User: My target is a bacterial DUF6883 domain-containing protein: MSLDYIFKPGADHGKNVVFESLGYTADDSATLSEIWQTQAAQKYANGDFTLGKADQYGQRINIEIALPGKGGASRQTSYLQSGWMIQPDGSLKLNTPFSGFTRSRP

The starting design is a 71-residue minibinder: SMVERILKSMSYEELKEFARKLMSDDPKKAERRIKLIDKGGDSEEESKELLIIVILIAMSIKYGPEVLYID

The two are predicted to dock like this:
Amino acid sequence: MSLDYIFKPGADHGKNVVFESLGYTADDSATLSEIWQTQAAQKYANGDFTLGKADQYGQRINIEIALPGKGGASRQTSYLQSGWMIQPDGSLKLNTPFSGFTRSRP
Amino acid sequence: SMVERILKSMSYEELKEFARKLMSDDPKKAERRIKLIDKGGDSEEESKELLIIVILIAMSIKYGPEVLYID
């Protein structure tokens, strides 16, 4: 899983501005991938998720990611909704790294 | 929250100016973020939602996160 594409100009309709506002840059893509994968695996195992749309591609779930800010934003933790697809072997594949906030903003 | 209600009542152009004032210590960063937000939404409504999120983060940085929970 790679989040490098988030920091490309125009990617995901400019949603990268949220990550940049929290102090993350393209150099942090591997760190963000680790945060997403670690929290998603833990929360999926604990039943800490909601069901999303089910279709011909499978069952989607939504997982809250707690993302601490960096630098000047380090006192801020943002709770981001991420979208995943349950695979036939029971693993999770990331569909959407950020679709909105899940708690009081931000 | 009171801050969120106030921001939602403002026009998109008013929010841009508020953001410029809020981030006036780094105007180049402010303008880059506003430009990304303008391109980021499929509509002005979506761009406004993105801008409100960015403003809330900036306010949290400047005044502390507690400001976001005043009702």

How does it sit?

Expert: All structures and binding effects here are predictions rather than measurements. On binder helix 3, R33, L36 and I37 gather around the target's helical V17, while R32 pairs with target E20. Helix 4 lays I53, I57 and I61 across target F101, L22 and A73, respectively. Binder E4 and E66 form salt bridges with target loop residues R105 and R75. Each variant is compared with the parent, the best design so far.

User: Tell me what R32D with L56R does to affinity.

Expert: It lowers predicted affinity. In the parent, binder R32 pairs with target E20 and L56 rests on target P106. Aspartate may repel E20, and arginine may sit poorly near target R105, but the variant has no reliable pose to check.

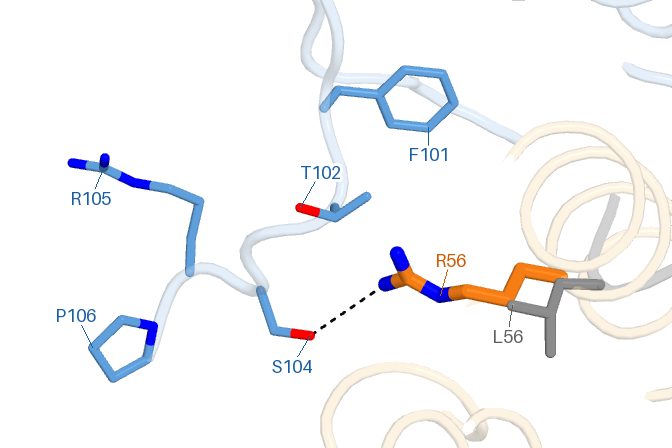
L56R near target R105 and P106, with the old side chain gray, the new one orange and target residues blue. Throughout, dashed lines are the polar contacts of just the one model drawn; the description keeps to bonds found in a majority of the models.

User: What do R33V and G64E do to affinity?

Expert: They reduce it in the prediction. Binder R33 lies against target V17 and S21 and hydrogen-bonds to E20's backbone, while loop residue G64 grazes target R75. Valine may lack the reach, though the variant's placement is uncertain.

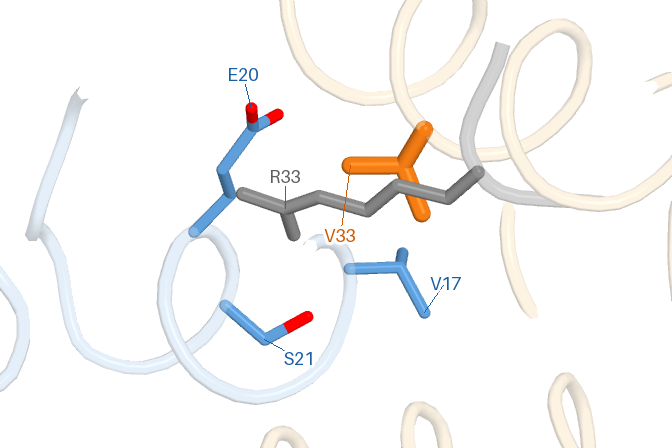
R33V beside target V17, E20 and S21.

User: Will the target be bound less tightly after G40L and E66W?

Expert: Yes, less tightly, as modelled. Binder G40 shares a backbone hydrogen bond with target H13, an approach leucine could crowd, and tryptophan cannot replace E66's salt bridge to target R75. No dependable pose emerges to confirm either explanation.

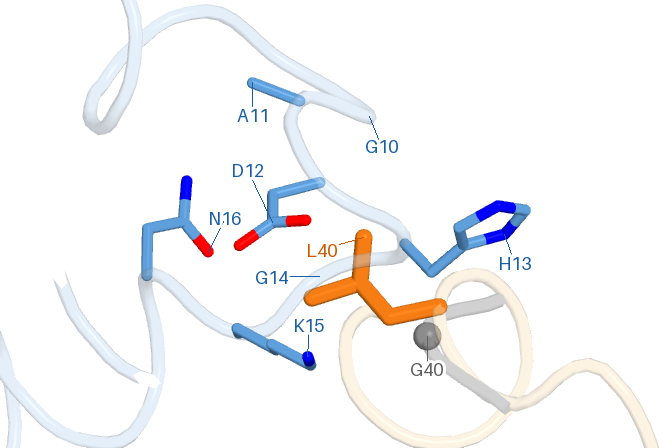
G40L, laid onto the parent's pose, near target D12, H13 and G14.

User: Should I expect I37P with L56A to leave binding intact, or change it?

Expert: Expect a change for the worse. Binder I37 contacts target V17, and L56 contacts target P106. Proline could disrupt helix 3, and alanine offers less surface, but the new contacts are unresolved.

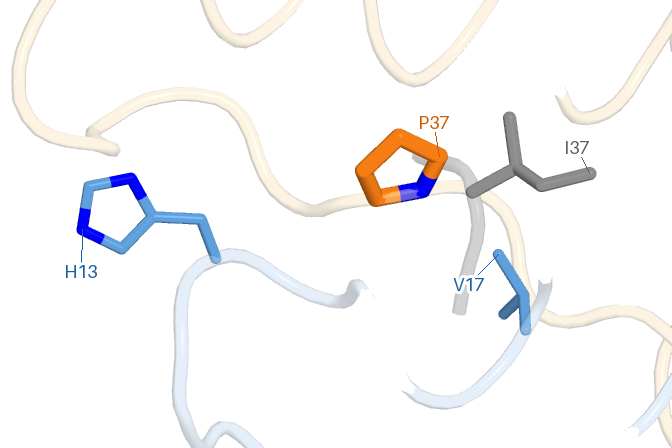
I37P beside target H13 and V17.

User: What would you expect I53V and I61V to do to binding strength, if anything?

Expert: Probably nothing; predicted binding is similar, so the parent stays. On helix 4, V53 still meets target F101, and V61 target G72 and A73. Slightly smaller nonpolar side chains apparently suffice.

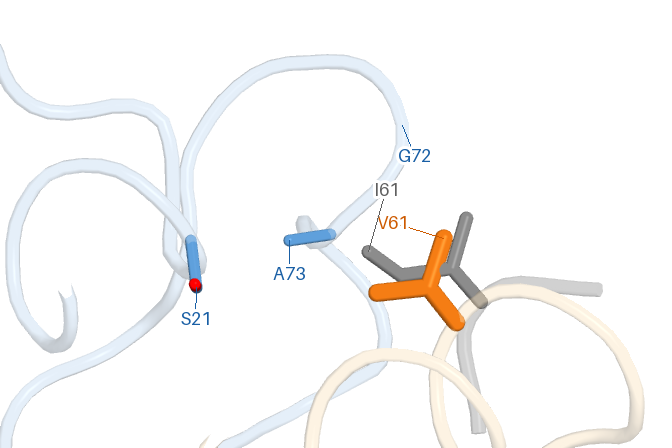
I61V near target S21, G72 and A73.

User: Tell me how E4A with R33M affects affinity.

Expert: Computed affinity falls. Alanine cannot form binder E4's salt bridge to target R105, and methionine lacks arginine's hydrogen-bond donors near target E20. Without a settled pose, either loss could be responsible.

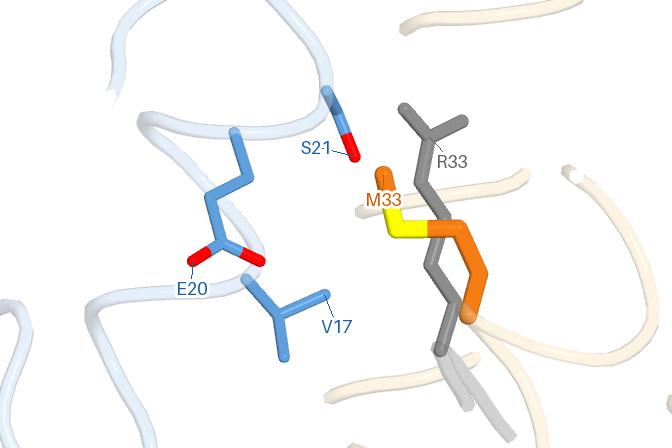
R33M beside target V17, E20 and S21.

User: What happens to affinity with R32L and I53S?

Expert: It is predicted to drop. Leucine removes the binder charge facing target E20, and serine offers target F101 much less surface than I53. Both reasons are inferences, since the variant cannot be placed reliably.

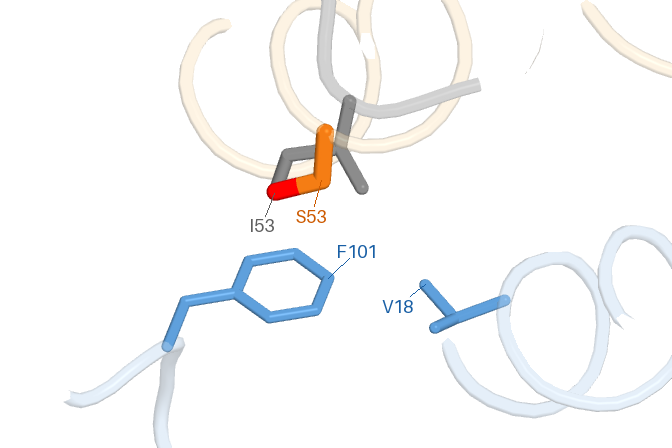
I53S near target V18 and F101.

User: Is the target held less tightly after R33K and E46K?

Expert: Yes, by prediction. Lysine keeps binder R33's charge but may not reproduce its fit against target V17, E20 and S21. E46, on helix 4, has no consistent target contact, and the variant's uncertain pose leaves the cause open.

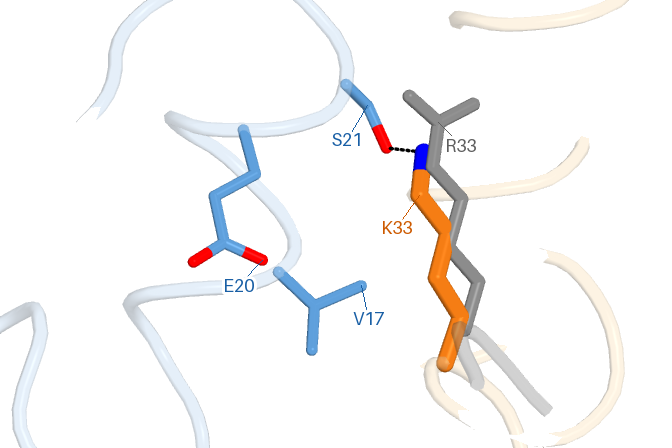
R33K beside target V17, E20 and S21.

User: Should E4I with L68Q leave binding intact, or change it?

Expert: The predicted change is for the worse. Isoleucine removes the binder's acidic partner for target R105, and glutamine puts a polar group where L68 meets target P106. No trustworthy pose shows how the interface responds.

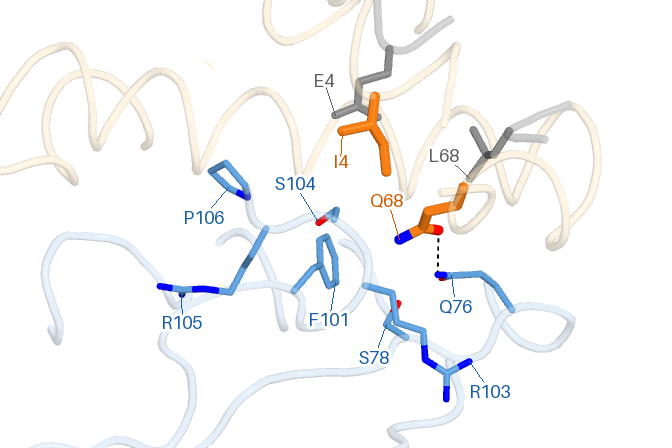
L68Q and E4I near target S104, R105 and P106.

User: What would you expect from E4K and L50F?

Expert: Probably weaker binding, the prediction says. Lysine could repel target R105, which binder E4 attracts. Binder L50 only brushes target V18, and with no clear placement, phenylalanine's fit is unknown.

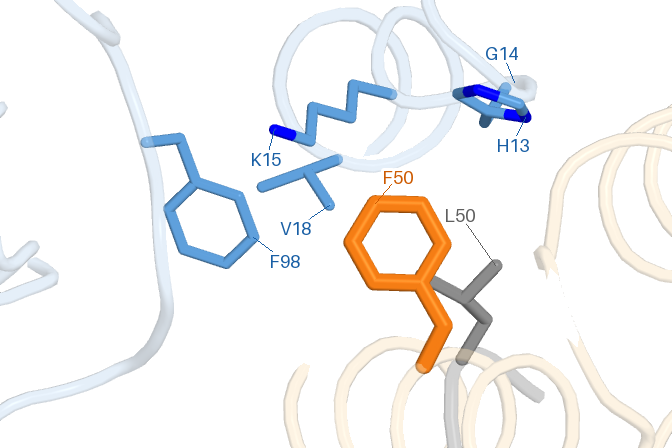
L50F near target K15, V18 and F98.

User: Tell me what R33Y with I53Q does to affinity.

Expert: It raises predicted affinity greatly, and this variant becomes the parent. Binder Q53 keeps the contact with target F101 and adds a hydrogen bond to strand residue S78, so glutamine seems to suit a partly polar site. Y33 stays on target V17, without arginine's contacts to E20 and S21. Elsewhere, binder L50 gains target K15 and F98, and binder E4 meets target S104. Neither substitution can be credited alone.

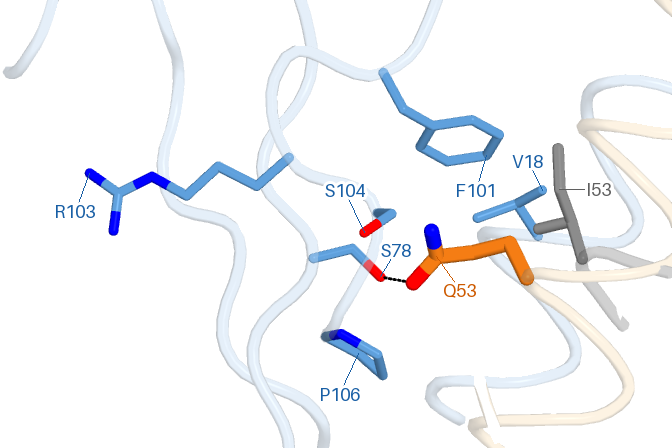
I53Q near target S78, F101 and P106.

User: What do D42Q and L56Q do to affinity?

Expert: They raise it, as modelled, and both carry forward into the new parent. Binder Q56 retains leucine's contact with target P106 and adds a hydrogen bond to S104's backbone. That bond plausibly helps, though loop residue Q42 also newly skims target G14. Binder Y33 now leans on target E20 and S21, and E49 on target F101.

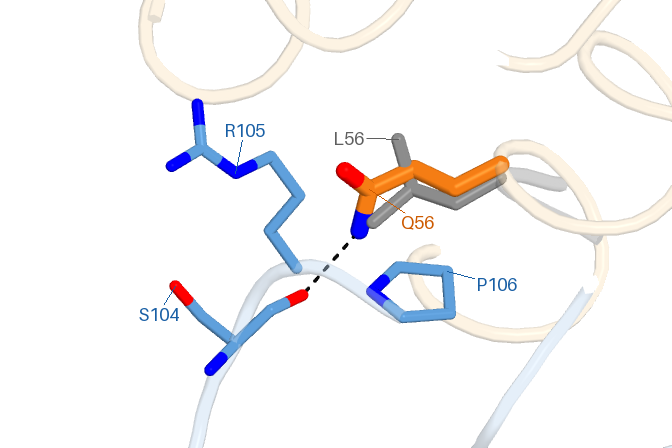
L56Q beside target S104, R105 and P106.

User: Will binding be less tight after E4Q and L36E?

Expert: Yes, it is predicted to loosen. Binder Q4 keeps E4's contacts with target S104. E36 still meets target V17 and adds a hydrogen bond to G10's backbone. Despite further new bonds to target H13, binder Y33, L50 and Q53 lose their links to target S21, F98 and S78, respectively. A charge beside nonpolar V17 may shift the fit.

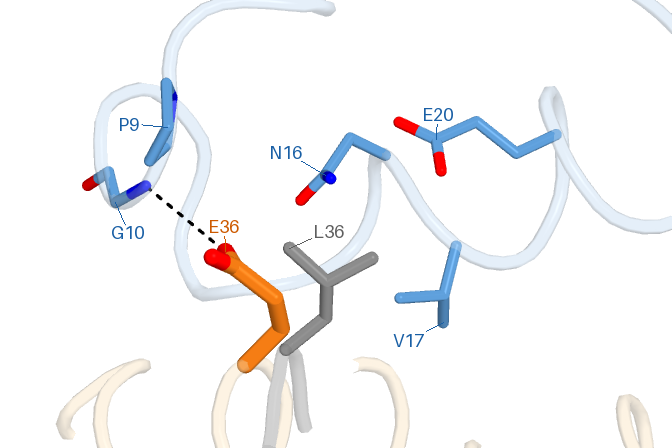
L36E near target G10, N16 and V17.

User: Should I expect V54L with E66D to preserve binding, or change it?

Expert: Expect a large change for the worse. Binder D66 loses the salt bridge to target R75, presumably because aspartate is shorter. L54 still touches target V17, but its bulk may displace neighbours: binder L50 leaves V17, and Q53 leaves target P106.

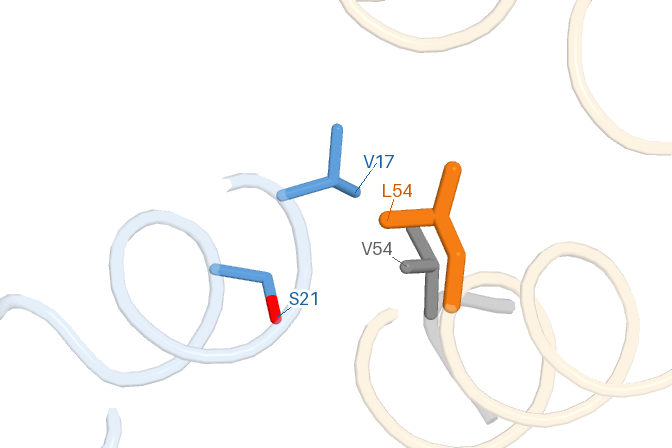
V54L beside target V17 and S21.

User: What would K8S and P65D do to binding strength, if anything?

Expert: Probably weaken it, going by the prediction. Binder S8 loses lysine's faint contact with target S104. On helix 5, P65 rests against target R75, whereas D65 only grazes R75 and Q76, so opposite charge appears no substitute for fit. Binder Q53 also trades target S78 and P106 for backbone bonds to R103 and S104.

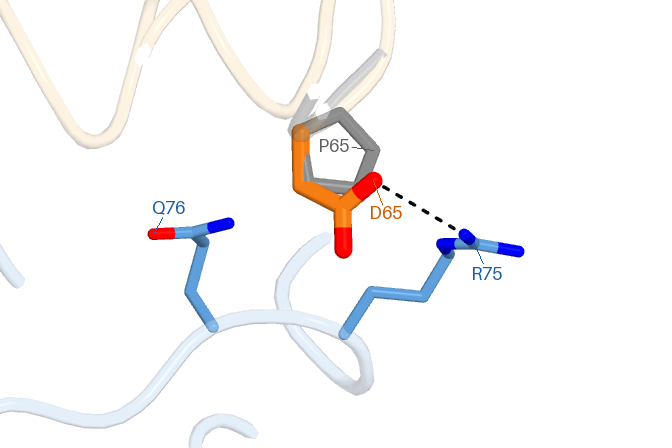
P65D beside target R75 and Q76.

User: Tell me what Q42R with I61E does to affinity.

Expert: It lowers computed affinity sharply. Binder R42 gains a hydrogen bond to target H13's backbone, but E61 keeps only target G72, losing A73, and binder E66 loses its salt bridge to target R75. Since valine is tolerated at binder position 61, the charge there is a plausible cause.

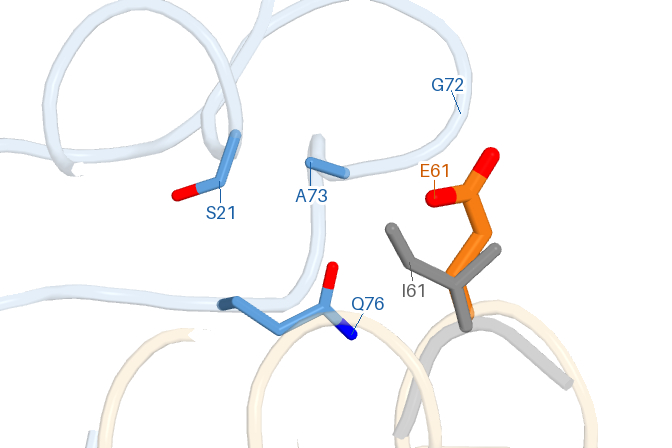
I61E near target G72, A73 and Q76.

User: What do R32Y and L36M do to affinity?

Expert: They leave predicted affinity about the same, so the parent stays. Binder Y32 replaces the salt bridge with packing against target E20 and hydrogen bonds to N16 and E20, while M36 keeps target V17. Binder K8 gains a bond to target S104, but Y33 loses packing against target E20, and L50 against V17. The exchanges may cancel.

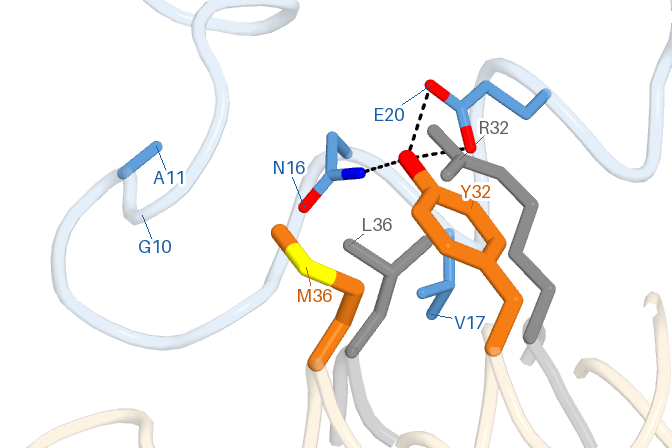
L36M and R32Y near target N16, V17 and E20.

User: Which design ranks best overall?

Expert: The one carrying R33Y, D42Q, I53Q and L56Q, predicted to bind far better than the start: SMVERILKSMSYEELKEFARKLMSDDPKKAERYIKLIDKGGQSEEESKELLIQVIQIAMSIKYGPEVLYID

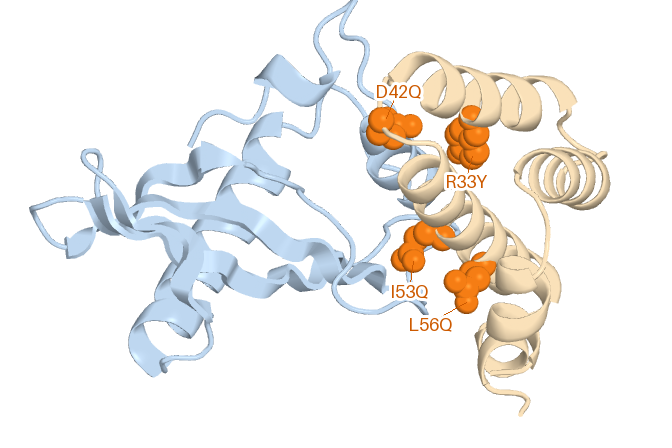
The final complex, with the target pale blue, the binder pale orange and side chains that differ from the start as orange spheres.

User: What does this target want from a binder?

Expert: The predictions favor nonpolar binder residues at 36, 37, 50 and 54, with tyrosine at 33, around target V17. Binder I57 and L68 cover target P106, and isoleucine or valine at 61 meets target G72 and A73. Glutamines at 53 and 56 combine packing with hydrogen bonds to target S78 and S104. At the edges, binder E66 and P65 engage target R75, E4 bonds to target S104, and arginine or tyrosine at 32 serves target E20.

Because the substitutions come in pairs, individual preferences remain inferences. The predictions lean against acidic residues at binder positions 32, 36, 61 and 65, extra bulk at 40 and 54, proline within helix 3, and shortening or removing the acid at 66.